# Interface mutations in a minibinder against a Pseudomonas cupin

The starting design was a 92-residue helical minibinder that lay with its second helix against a cupin superfamily protein from Pseudomonas.

Target sequence: MLHSIKQGITLDELELSGTLEDIGVEMLDGDNAMFALTTFATEDESVSAGYFGVRRSRFRLPYTFHEQAVVTLGEVKITNEATGETAHYKAGDAFFVASGTATLWEVVSDCFTKHYLAVD

Starting design: MLLEFLDRVDAKLTEHGFNEMAKMRAKRAMRNIYRIALKQLKEGAFTMSKEEFVELFEKFWPGIDTGKISKLLDELYEVLKEMMKKEEEAAQ

Folding the sequences together gives this model.
Amino acid sequence: MLHSIKQGITLDELELSGTLEDIGVEMLDGDNAMFALTTFATEDESVSAGYFGVRRSRFRLPYTFHEQAVVTLGEVKITNEATGETAHYKAGDAFFVASGTATLWEVVSDCFTKHYLAVD
Amino acid sequence: MLLEFLDRVDAKLTEHGFNEMAKMRAKRAMRNIYRIALKQLKEGAFTMSKEEFVELFEKFWPGIDTGKISKLLDELYEVLKEMMKKEEEAAQ
């Protein structure tokens, strides 16, 4: 299968999928609504891809999987909590987070969406 | 037999009201635990206690409140034990 990643995809185009607390995220501030749309998964789900969306918020996300993502809407600051280093990503930018990384997410736009590839 | 295991885990998660994103996180934890359990079995015997199982689940899903899902974890541990018995029989 081939999936063209859509820049500018909005929260309205994704499915409201519960809250960030539902997946063990530690909310620090802001809106906890979580939006998602799976675009691919292997049968055992050890490899998956999809869209993820949130509103303005601050939360901690400890990674237990490897993730490569491209920002499709909005802006986020992501801090590696082990090093204190912060990176700023906007629509069109991509990033990679290795499993075992503890991150602080600060979504600084009203809406944020990304397309991710997650690998165990 | 990993796929059979994950199907059984998925059914338990559905019974306990997990949404699809929470299921993905739980199944990631269970895939990692299955791999550890299978390695134990191949190196001699499946030795994982319930207490070790819960510790591993917390390791592979940081932030989950295992106290609130203790009944689910009991059920998932039983599924794991049943699957390791099947893996052992299949290896004979």
């Amino acid at each position: 299968m081939l999936h063209s990643i859509k820049q500018g995809i909005t929260l309205d185009e994704l499915e409201l999928s519960g809250t960030l607390e539902d997946i063990g995220v530690e909310m620090l501030d802001g809106d906890n609504a979580m939006f998602a749309l799976t675009t691919f998964a292997t049968e055992d789900e050890s490899v998956s891809a999809g869209y993820f969306g949130v509103r303005r918020s601050r939360f901690r996300l400890p990674y237990t999987f490897h993730e490569q993502a491209v920002v499709t809407l909005g802006e986020v600051k992501i801090t590696n909590e082990a090093t204190g280093e912060t990176a700023h990503y906007k629509a069109g930018d991509a990033f990679f987070v290795a499993s075992g990384t503890a991150t602080l997410w600060e979504v600084v736009s009203d809406c944020f969406t990304k397309h991710y590839l997650a690998v165990d | 037999m990993l796929l059979e295991f994950l199907d059984r885990v998925d059914a338990k998660l559905t019974e306990h009201g997990f949404n699809e994103m929470a299921k993905m996180r739980a199944k990631r934890a269970m895939r990692n635990i299955y791999r550890i359990a299978l390695k134990q079995l191949k190196e001699g015997a499946f030795t994982m206690s319930k207490e070790e199982f819960v510790e591993l689940f917390e390791k592979f899903w940081p932030g989950i409140d295992t106290g609130k899902i203790s009944k689910l974890l009991d059920e998932l541990y039983e599924v794991l034990k049943e699957m390791m018995k099947k893996e052992e029989e299949a290896a004979q």

All structures and effects on binding described here were computed, and are presumably reasonable estimates rather than measurements.

Along the second helix, binder M21 rested on target M34 and A36, and binder R25 lay across target I23 and F65. Further on, binder K27, R28 and R31 met an acidic region formed by target D44, E45 and D120. The binder's first helix touched target E43 and D44, while the loop after its third helix reached target I23, P62 and T64.

## The acidic loop and its neighbours

The first design changed M to K at position 24, where the binder's methionine only grazed target T38, E45, S48 and Y116. It ranked about level with the start and was not kept. The lysine formed a hydrogen bond to target T38, with no evident benefit.

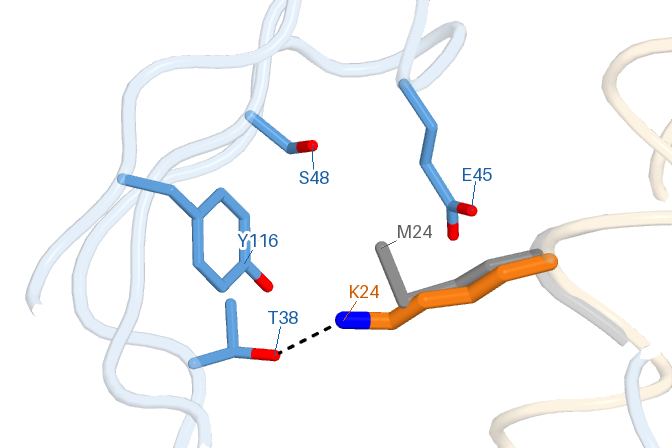
M to K at position 24 near target T38, E45, S48 and Y116, with the old side chain gray, the new one orange and target residues blue. These views use one predicted model apiece and draw its polar contacts as dashes; some don't hold up in repeat predictions, and the text doesn't count them.

In the first helix, L to K at position 3 replaced a leucine that lay against target E43 and D44. Predicted affinity decreased. The lysine retained only the contact with E43 and formed no salt bridge, suggesting that charge near this loop could not make up for lost packing.

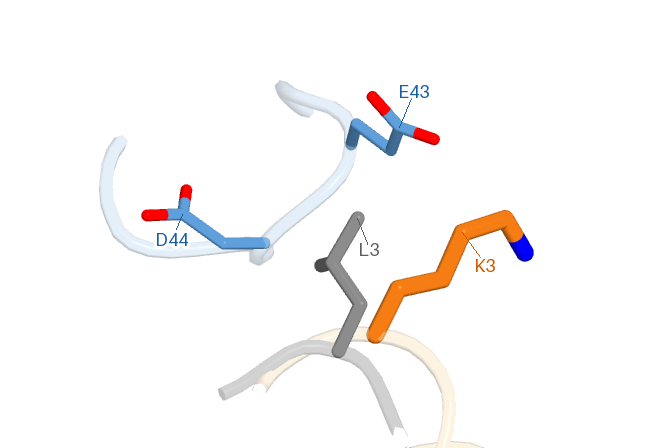
L to K at position 3, beside target E43 and D44.

The next design combined K to N at position 27 with R to K at position 28. Binder K27 had formed a salt bridge with target E45, while R28 lay on target F65 and paired with D120. By the model, this design was far less likely to bind. It could not be placed reliably on the target; disrupted charge pairing was a plausible cause, but neither mutation could be blamed alone.

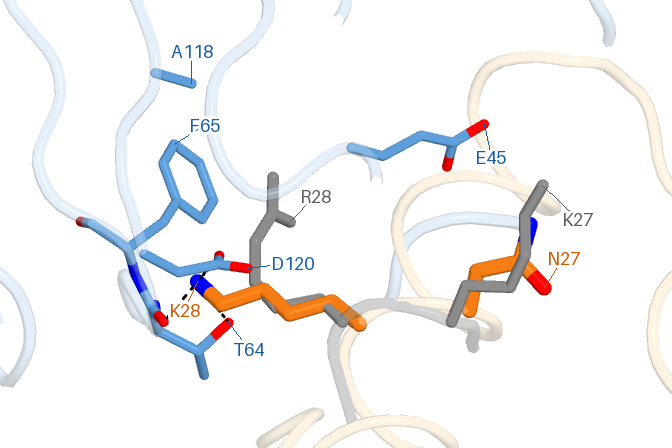
K to N at position 27 and R to K at position 28, with target E45, F65 and D120 among the residues drawn.

## The short target helix and adjacent strands

N to G at position 19 removed a binder loop side chain that had hydrogen-bonded to target D22. The design ranked worse. Glycine made no lasting contact, and the backbone hydrogen bond from binder F60 to target T64 also disappeared. The asparagine probably helped anchor the approach to the second helix.

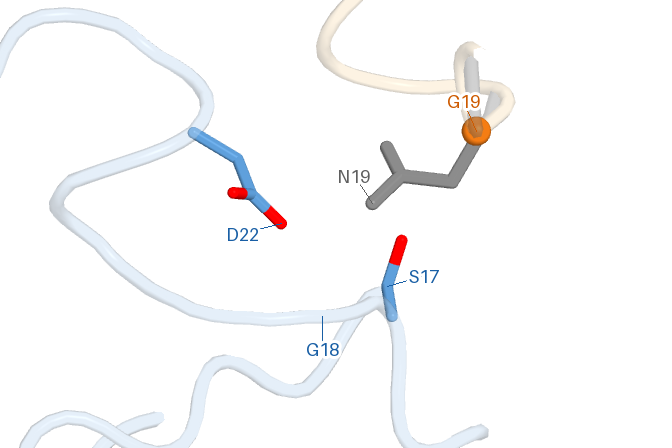
N to G at position 19, near target S17, G18 and D22.

R to V at position 25 replaced an arginine that touched target I23 and F65 and hydrogen-bonded to the I23 backbone. Predicted affinity increased, and this became the best design so far. Valine kept only the packing against I23, and binder F60 lost its hydrogen bond to target T64. The contacts alone did not explain the gain, but burying a charge against this hydrophobic patch may have been costly.

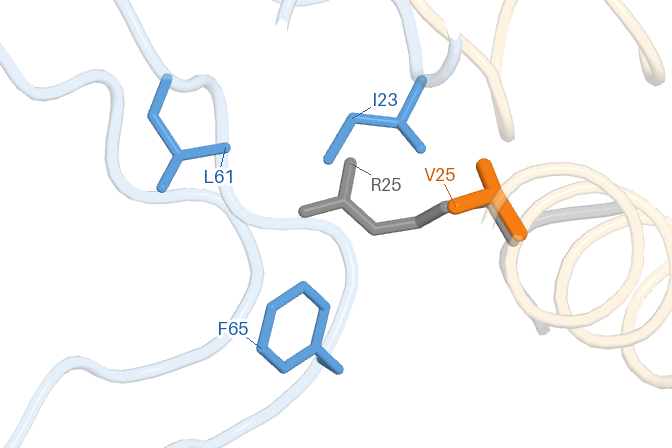
R to V at position 25, with target I23, L61 and F65.

With V25 carried forward, M to A at position 21 shortened the side chain resting on target M34 and A36. The ranking hardly moved, and methionine was retained. Alanine only brushed target S17, I23 and M34, and binder W61 lost its hold on target I23. Why these losses cost so little was unclear.

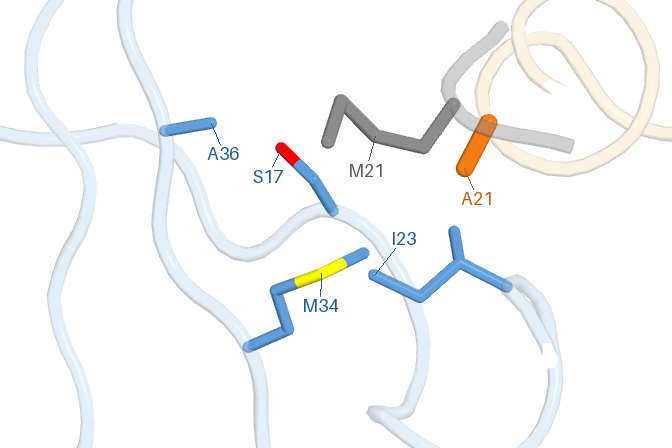
M to A at position 21, among target S17, I23, M34 and A36.

## The periphery of the interface

F to P at position 18 altered a binder loop residue with no consistent target contact. The mutation was expected to hurt binding. Proline made no such contact either, so the cause may have been internal, through a constrained backbone or lost aromatic packing.

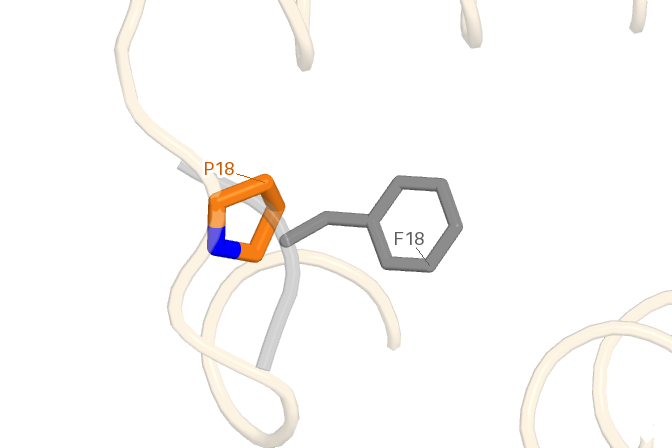
F to P at position 18, with no target residue close enough to draw.

I to L at position 36 changed a second-helix residue that did not engage the target. Predicted affinity was essentially unchanged, and the mutation was set aside. Leucine likewise stayed clear of the interface.

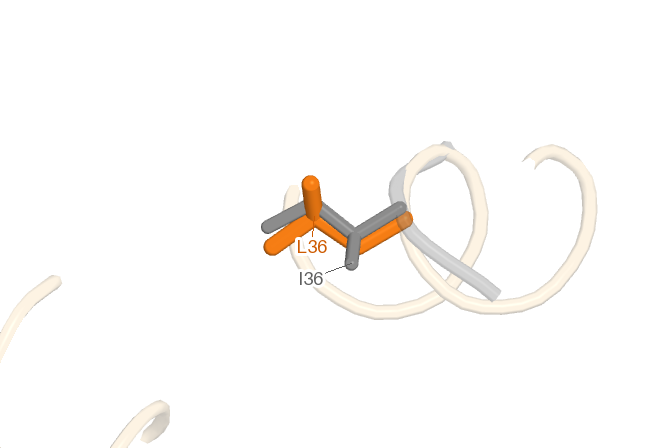
I to L at position 36, with no target residue in drawing range.

S to T at position 49 fell in a binder loop away from the target. This design ranked alongside the best so far and was not adopted. Threonine gained no contact, and its extra methyl group was apparently tolerated.

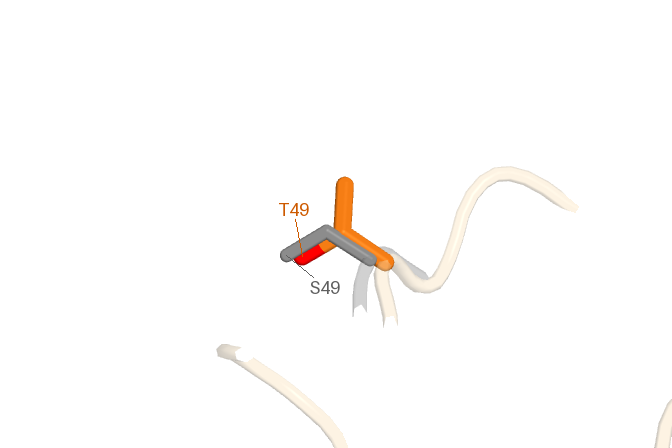
S to T at position 49, with no target residue near enough to show.

## The hydrophobic surface and its borders

M to L at position 21 put a branched side chain where methionine lay on target M34 and A36. The model judged binding less likely. Leucine touched both residues and target S17 as well, so lost contact was not the explanation; its shape may have fitted less comfortably.

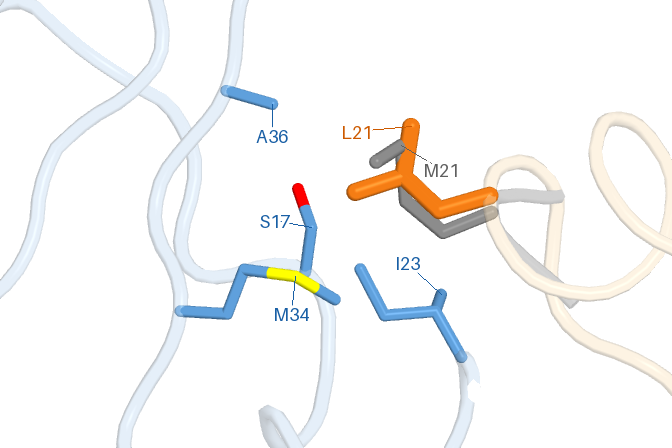
M to L at position 21, with target S17, I23, M34 and A36.

W to F at position 61 replaced a binder tryptophan that leaned on target I23 and hydrogen-bonded to its backbone. The design ranked better and became the best so far, now carrying V25 and F61. Phenylalanine preserved the packing without the hydrogen bond, and the smaller ring perhaps settled more easily against I23.

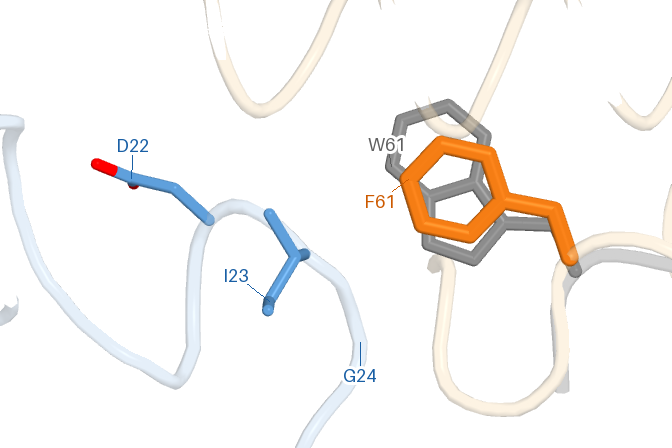
W to F at position 61, beside target D22, I23 and G24.

R to Y at position 28 exchanged the arginine that lay on target F65 and formed a salt bridge with D120. Predicted affinity fell sharply. Tyrosine touched both residues but could not supply the salt bridge, and binder R31 stopped packing against target E45. New contacts from binder N19 to the target S17 backbone and from binder A22 to target D22 did not compensate. The site probably required the positive charge, and possibly arginine itself, given the earlier design containing K28.

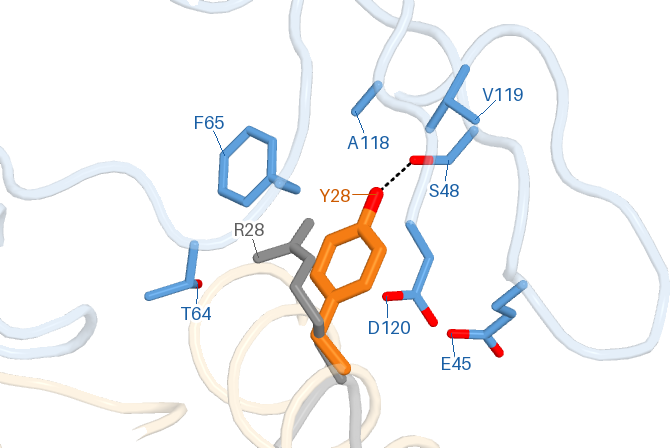
R to Y at position 28, with surrounding target residues including E45, F65 and D120.

Another design paired V to F at position 25 with M to Q at position 30. The valine had touched target I23, whereas the methionine had no stable partner on the target. Together the mutations were expected to help, and both entered the best design so far. Binder F25 spanned target I23 and F65, binder A22 came against target D22, and Q30 remained out of contact. Fuller coverage of the hydrophobic patch was a plausible reason, although the two contributions were not separated.

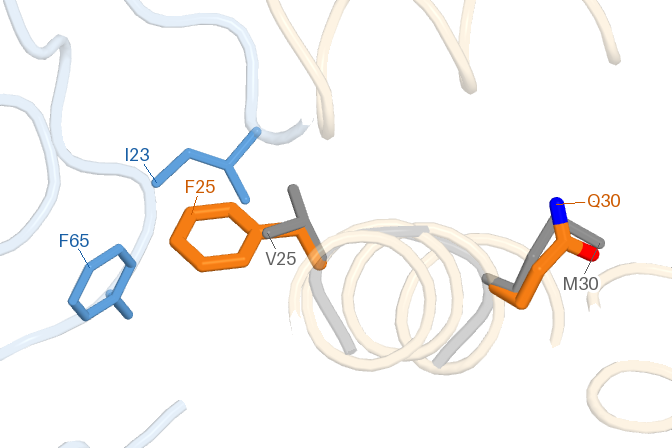
V to F at position 25 and M to Q at position 30, with target I23 and F65.

On this background, M to I at position 21 again varied the residue over target M34 and A36. Predicted affinity held roughly steady, so methionine stayed. Isoleucine kept both contacts. Since alanine had also been tolerated and leucine had not, size alone could not account for this position.

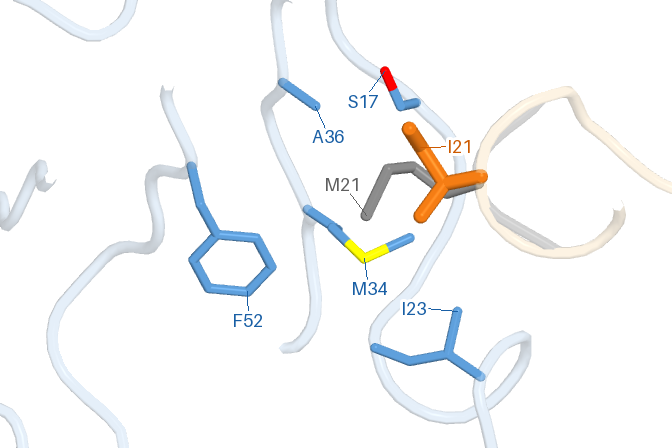
M to I at position 21, among target S17, I23, M34, A36 and F52.

G to R at position 17 was then combined with M to L at position 21. The loop glycine had no regular target contact, and the methionine rested on target M34 and A36. The design ranked far worse, and no dependable bound arrangement emerged. Leucine had been unfavorable alone in an earlier background, and replacing glycine may also have strained the loop, but their shares remained uncertain.

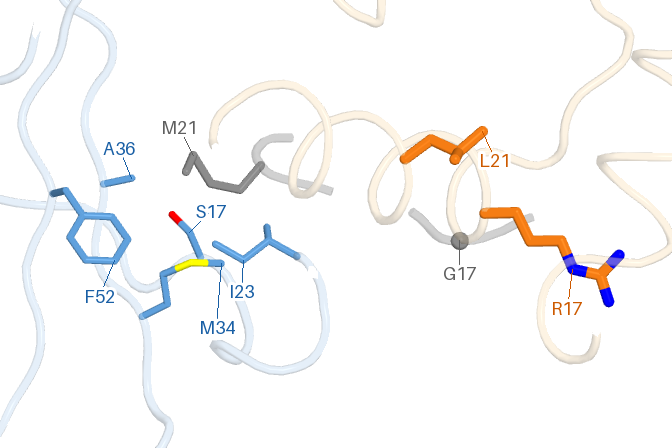
G to R at position 17 and M to L at position 21, overlaid on the earlier design's pose near target S17, I23, M34, A36 and F52.

F to E at position 61 substituted an acid for the ring lying against target I23. By the model, the design was less likely to bind. Glutamate only skimmed target D22 and I23, presumably giving up hydrophobic packing while bringing like charges together.

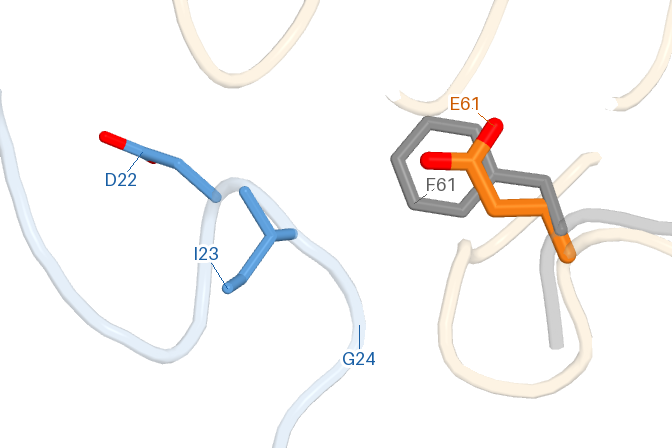
F to E at position 61, near target D22, I23 and G24.

F to L at position 25 replaced the ring spanning target I23 and F65. Predicted affinity dropped. Leucine still reached both residues, which suggested that the broader aromatic surface offered something that hydrophobicity alone did not.

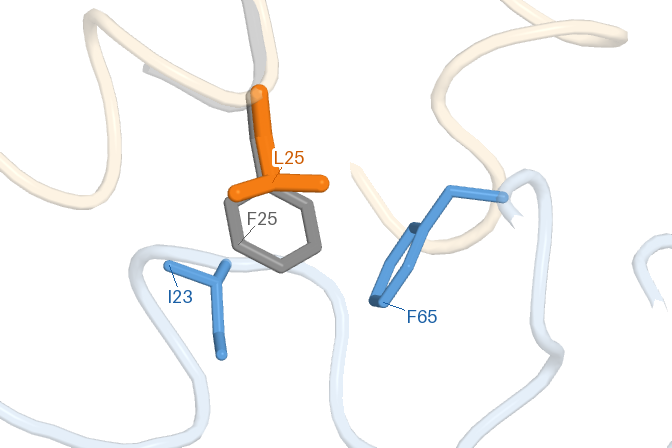
F to L at position 25, against target I23 and F65.

In the binder's third helix, K to R at position 59 changed a lysine in glancing contact with target T64. The ranking was much the same, and lysine was kept. Arginine's contact with T64 was equally marginal.

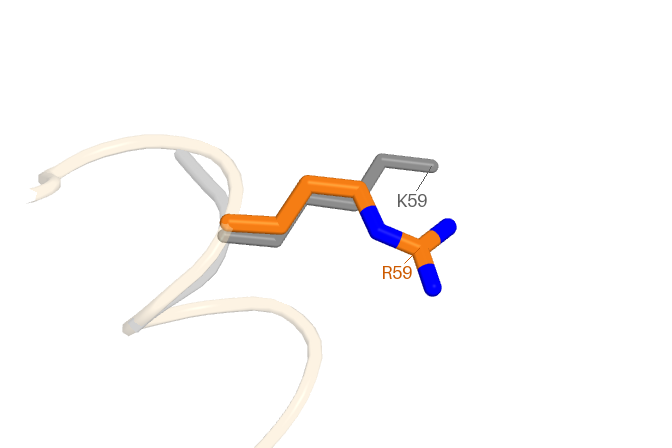
K to R at position 59, with no target residue close enough to be drawn.

## The interface as a whole

The best design overall was the one that introduced F25 and Q30. It differed from the start by R to F at position 25, M to Q at position 30 and W to F at position 61. It ranked far better than the start, and its confidently predicted interface also included a salt bridge from binder R35 to target D120.

Final design: MLLEFLDRVDAKLTEHGFNEMAKMFAKRAQRNIYRIALKQLKEGAFTMSKEEFVELFEKFFPGIDTGKISKLLDELYEVLKEMMKKEEEAAQ

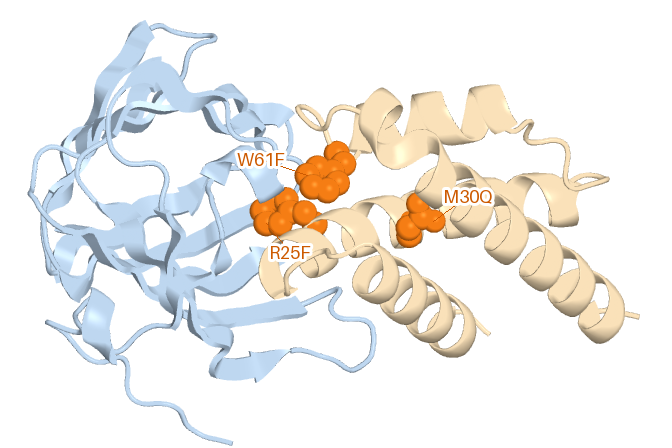
The final complex, with the target pale blue, the binder pale orange and side chains that differ from the start as orange spheres.

The predictions favored a binder that matched both the hydrophobic and the acidic parts of this site. Over target I23 and F65, they preferred phenylalanine at binder position 25, with another at position 61 against I23. In the acidic region, the favored design paired binder R28, R31 and R35 with target D120, and binder K27 with target E45, although only R28 was tested alone. At the edges, leucine suited binder position 3, beside target E43 and D44, and asparagine suited position 19, beside target D22. Binder position 21 accepted methionine, isoleucine or alanine.

The predictions argued against charged residues at binder positions 25 and 61, loss of arginine at 28, leucine at 21, lysine at 3, and proline at 18 or glycine at 19 in the loop before the second helix. Side chains that suited the local surface appeared to matter more to predicted affinity than additional hydrogen bonds.